Researcher: What surface does this 71-residue minibinder cover on the methylated-DNA--[protein]-cysteine S-methyltransferase from Parachlamydia?

The target sequence is: MKMPLFETTKKSHGPAIGVHFELVENRIHHIYMTLGNGEGLEWYLYGDSARNKQVQKQIHAWMKNYLDRLPGTLPALYFSPKISAFHRKVWEYLTTLSIGQLASYGDVAEAVGSKGAARAVGTACARNNFPLLIPCHRVIASKAALGGFSCGLEIKRRLLEFEKCWHHIRNYKIESRTEAS

The starting binder is: MKKYKLTEEEKEIKEEVYEILIEIHLALVVAQEEVRDYAKENDTEATKKMLKILEELIEIINEIIDELEEL

Modeller: It covers two helical stretches and the adjoining loops. One stretch carries the target's F86, H87 and K89. The other carries R119, A120, T123 and R127, and follows a loop from G113 to A117. The binder's first helix lies across this patch, and its second passes beside R119. The structures are computer models, and every effect on binding is a prediction drawn from them rather than a measurement.

Researcher: Before I put N62→S/E69→D on the order sheet, does it hurt binding?

Modeller: Yes, predicted binding suffers badly. On the binder's second helix, N62 hydrogen-bonds to the target's G116 backbone and R119, while E69 forms a salt bridge with R119. The mutant has no reliable placement. Both replacements are shorter, so they may fail to reach those partners.

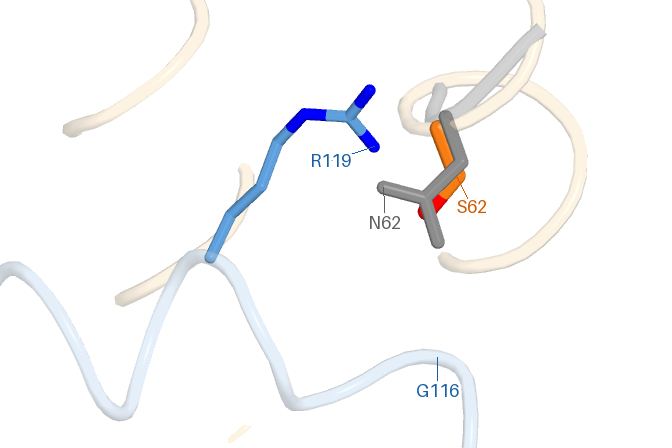
N62→S is shown near target G116 and R119, with the old side chain gray, the new one orange and target residues blue. In every panel, a dashed line is a polar contact in that particular model; some don't hold up in repeat predictions, and the text doesn't count them.

Researcher: Does I65→W leave binding unchanged?

Modeller: No, predicted binding goes down. I65, on the second helix, rests against the target's R119. Tryptophan may be too bulky there, although the mutant's position is too uncertain to show a clash.

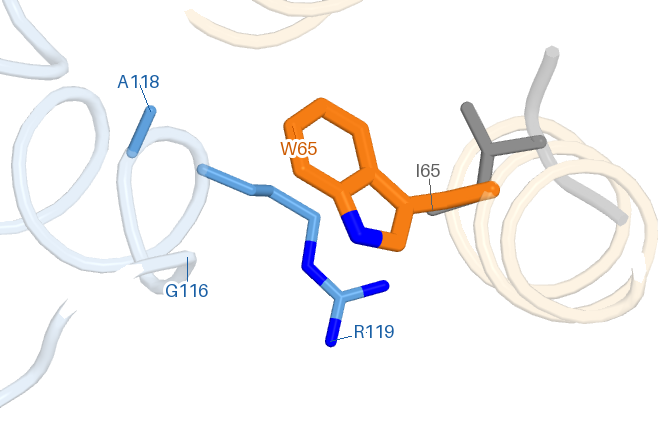
I65→W is shown with target G116, A118 and R119.

Researcher: Is V29→L harmful or helpful?

Modeller: Harmful, by the prediction. V29, on the first helix, nestles against target F86, A117 and A120. Leucine is also hydrophobic, yet no convincing complex emerges, which suggests little room for a longer side chain.

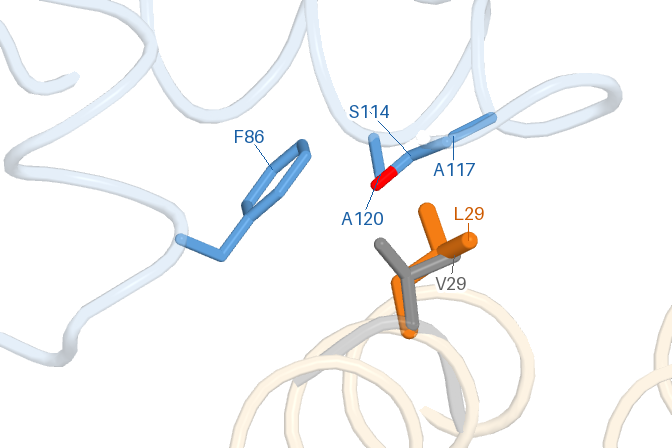
V29→L is overlaid on the earlier pose, with target F86, S114, A117 and A120.

Researcher: Before I order E23→D/L26→P, does it hurt binding?

Modeller: Yes, computed binding suffers greatly, with no dependable pose. On the first helix, E23 pairs with target R127, and L26 contacts F86, H87, A120 and T123. Aspartate shortens the acid's reach, while proline removes a backbone hydrogen-bond donor and can bend a helix. Either could contribute.

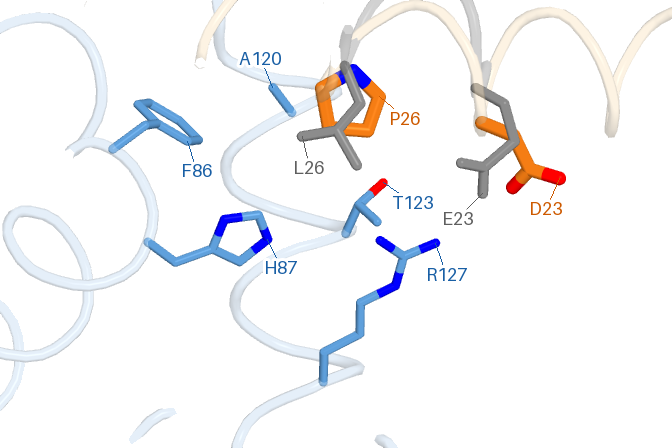
E23→D/L26→P is overlaid on the earlier pose, with target F86, H87, A120, T123 and R127.

Researcher: Does E33→K leave binding as it is?

Modeller: No, predicted binding falls sharply. The first helix's E33 lies against target A85 and F86 and makes a salt bridge with K89. Lysine plausibly turns that attraction into repulsion, though the mutant cannot be placed with confidence.

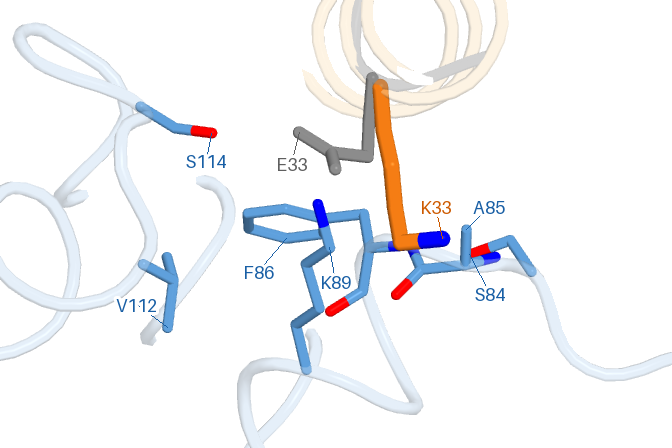
E33→K is overlaid on the earlier pose, with target residues including A85, F86 and K89.

Researcher: Is I58→Q/I65→Y helpful or harmful?

Modeller: Harmful, according to the model, and the docking is uncertain. On the second helix, I58 only grazes target G116, while I65 leans on R119. Tyrosine may share tryptophan's difficulty in fitting, but the polar glutamine could also matter.

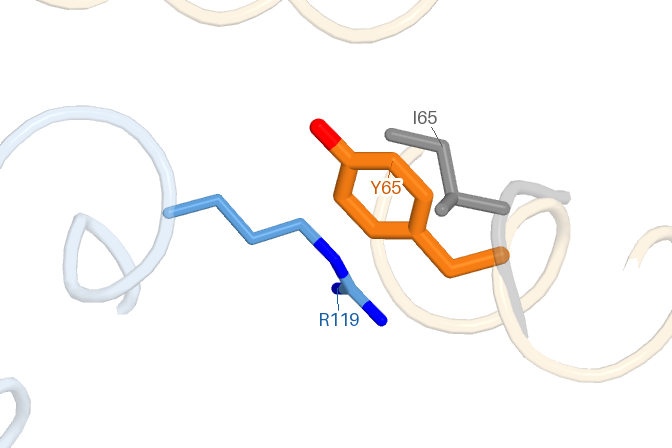
I65→Y is overlaid on the earlier pose beside target R119.

Researcher: Before Q32→R goes on the order sheet, does it hurt binding?

Modeller: No, it is actually predicted to help. Q32, on the first helix, scarcely reaches target S114. Arginine hydrogen-bonds to both S114 and the K115 backbone, probably because its longer side chain brings donors within reach of the loop. This mutant replaces the starting binder as the best design so far.

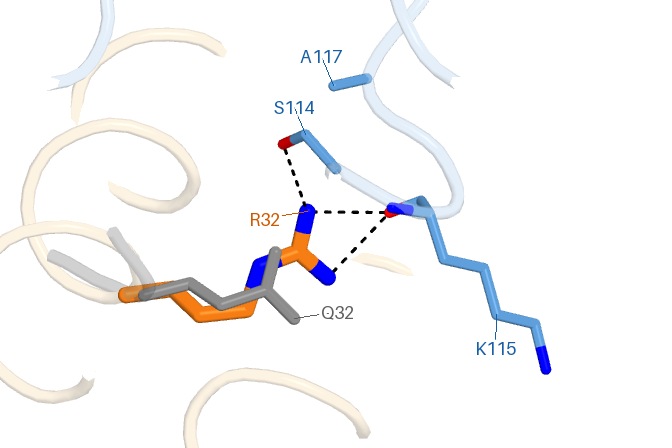
Q32→R is shown with target S114, K115 and A117.

Researcher: Does adding E69→Y leave binding unchanged?

Modeller: No, modelled binding goes down. The binder's E69 has a salt bridge with target R119, whereas tyrosine makes no lasting contact with the target. Losing that charge pair is the likely cost.

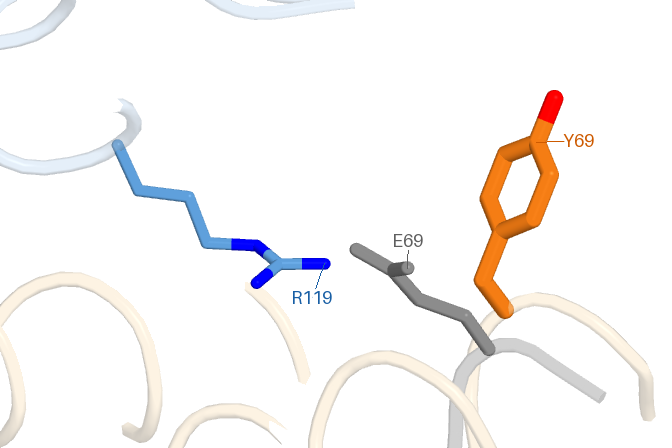
E69→Y is shown with target R119.

Researcher: Is E23→L/E33→L harmful or helpful?

Modeller: Very harmful, the prediction says, with no trustworthy pose. These glutamates pair with target R127 and K89, respectively. Leucine can supply hydrophobic surface but neither salt bridge, which may explain the loss, though the two effects cannot be separated.

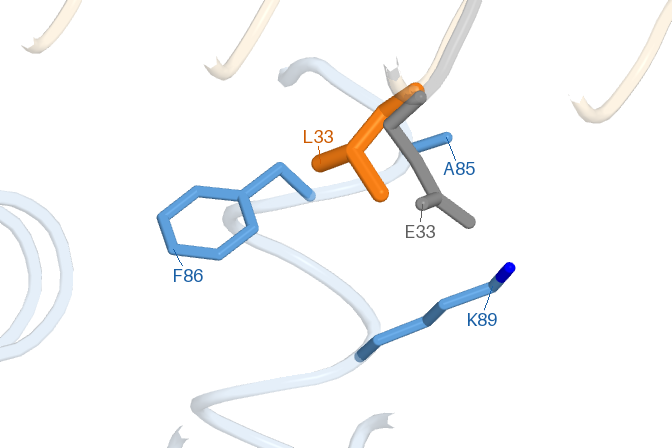
E33→L is overlaid on the earlier pose, with target A85, F86 and K89.

Researcher: Before I order K11→E/E33→V, does it hurt binding?

Modeller: Yes, predicted binding suffers. Position 11, on the first helix, has no consistent target contact with either side chain. Valine at 33 keeps the packing against target A85, F86 and K89 but loses the salt bridge. That suggests packing alone is insufficient, although K11→E may contribute indirectly.

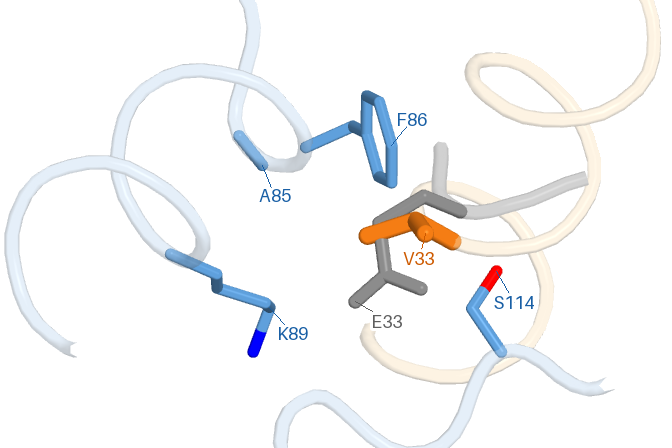
E33→V is shown with target A85, F86, K89 and S114.

Researcher: Does E15→K/I22→L/N42→K leave binding unchanged?

Modeller: No, computed binding goes up. On the first helix, L22 rests against target R119, as isoleucine does. Position 15 in that helix and position 42 in a binder loop make no stable target contact before or after. The contacts don't explain the gain, so no single substitution gets the credit. All three join R32 in the best design so far.

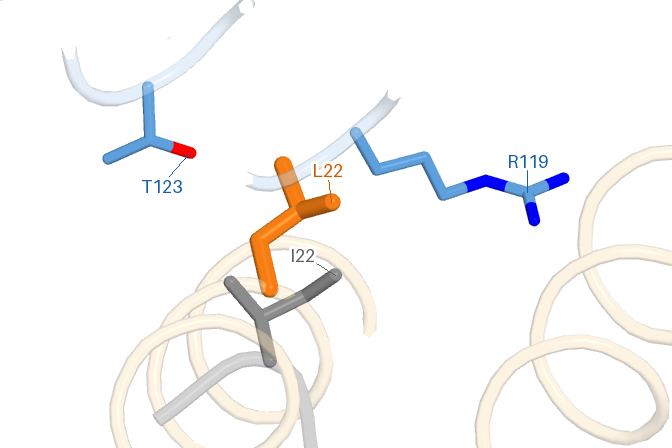
I22→L is shown with target R119 and T123.

Researcher: Is E33→V alone harmful or helpful on that design?

Modeller: Severely harmful, by the prediction. E33 again packs against target A85, F86 and K89 and pairs with the lysine's charge. With valine, the complex has no well-defined arrangement. This isolates the substitution and supports a role for the acid, though the contacts don't show why the loss is larger than with K11→E/E33→V on the earlier design.

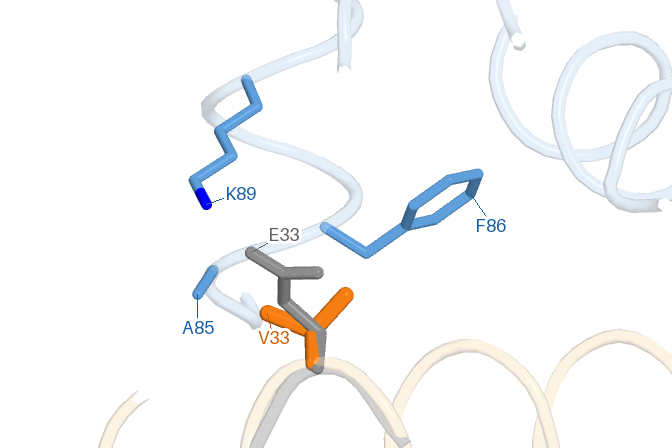
E33→V is overlaid on the earlier pose, with target A85, F86 and K89.

Researcher: Before I put Y38→E/I65→M on the sheet, does it hurt binding?

Modeller: No, the model says it helps. Position 38, on the first helix, has no persistent target contact either way, and M65 keeps isoleucine's packing against target R119. Flexible, unbranched methionine may fit where rigid aromatic rings struggle, but its effect cannot be separated from that of Y38→E. Both are carried into the best design so far.

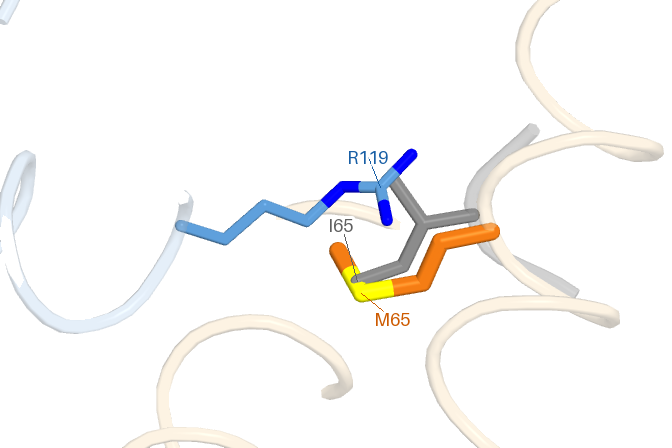
I65→M is shown with target R119.

Researcher: Does D37→R leave binding unchanged?

Modeller: No, predicted binding drops steeply, and the placement becomes unreliable. D37, on the first helix, only brushes target A85 and K89. Arginine would add bulk and positive charge near K89, which already has the binder's K40 close by, so repulsion or crowding is plausible.

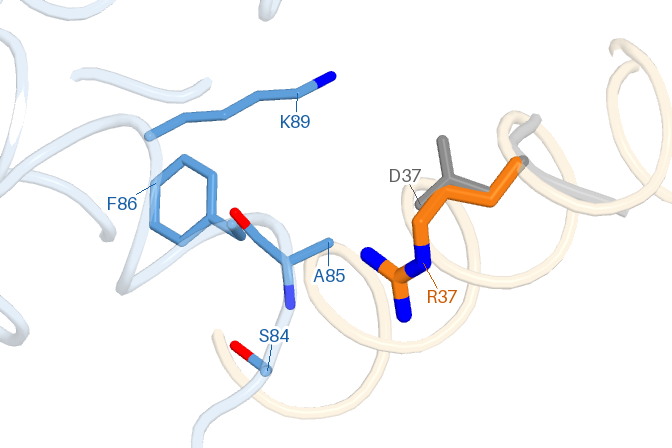
D37→R is overlaid on the earlier pose, with target S84, A85, F86 and K89.

Researcher: Is H25→S/L26→V/E33→V harmful or helpful?

Modeller: Strongly harmful in the model, with no credible pose. The first helix's H25 hydrogen-bonds to the backbone of target G116 and A120 and packs against A117, R119 and A120. L26 covers the neighbouring patch around F86, and E33 pairs with K89. Smaller side chains probably give up much of this. However, E33→V is damaging alone, so the cost of the other two is unknown.

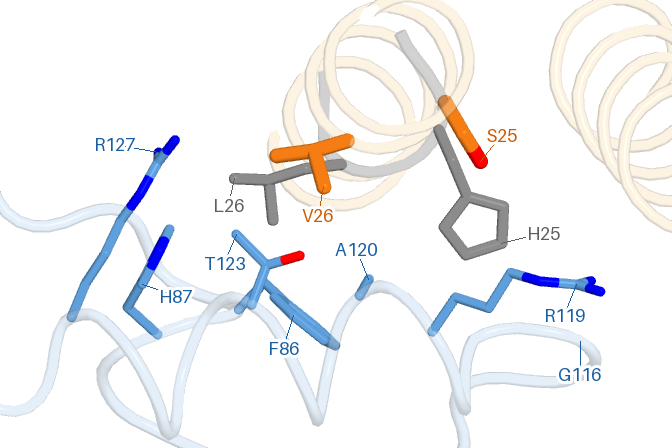
H25→S/L26→V is overlaid on the earlier pose, with target residues including F86, G116, R119 and A120.

Researcher: Which design comes out best overall?

Modeller: The one carrying E15→K/I22→L/Q32→R/Y38→E/N42→K/I65→M. It is predicted to bind far better than the starting binder, and its interface is modelled with confidence.

Its sequence is: MKKYKLTEEEKEIKKEVYEILLEIHLALVVAREEVRDEAKEKDTEATKKMLKILEELIEIINEIMDELEEL

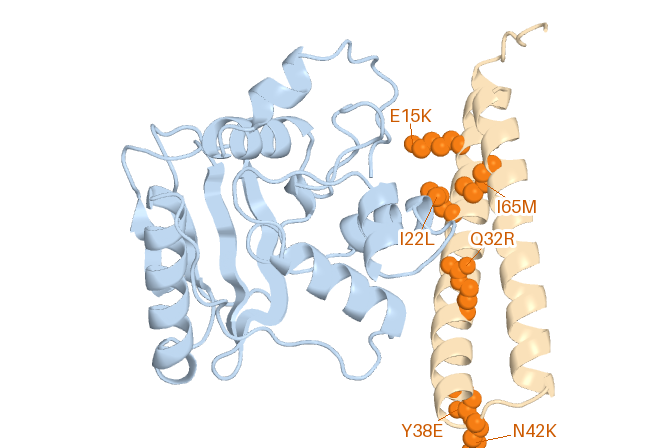
The final complex is shown with the target pale blue, the binder pale orange and side chains that differ from the start as orange spheres.

Researcher: What does this target want from a binder?

Modeller: The predictions favor a closely fitted hydrophobic centre, with binder L26, V29 and V30 against target F86, and H25 bonding to the backbone nearby. Along the target's loop, they favor hydrogen-bond donors with enough reach. Binder R32 is the one gain traced to a single substitution, and R36 and N62 also bond to that loop.

Around this centre, they favor acids facing the target's positive charges: binder E23 with R127, E33 with K89, and D66 and E69 with R119. That arginine also receives a hydrogen bond from binder Y18 and packing from the aliphatic L22 and M65.

They disfavor losing the acid at binder position 33 or 69, placing positive charge at 33 or 37, enlarging V29 to leucine, and putting a large aromatic at 65. Proline within the contact helix and shortened polar side chains also look unfavorable, though that evidence comes only from combined substitutions.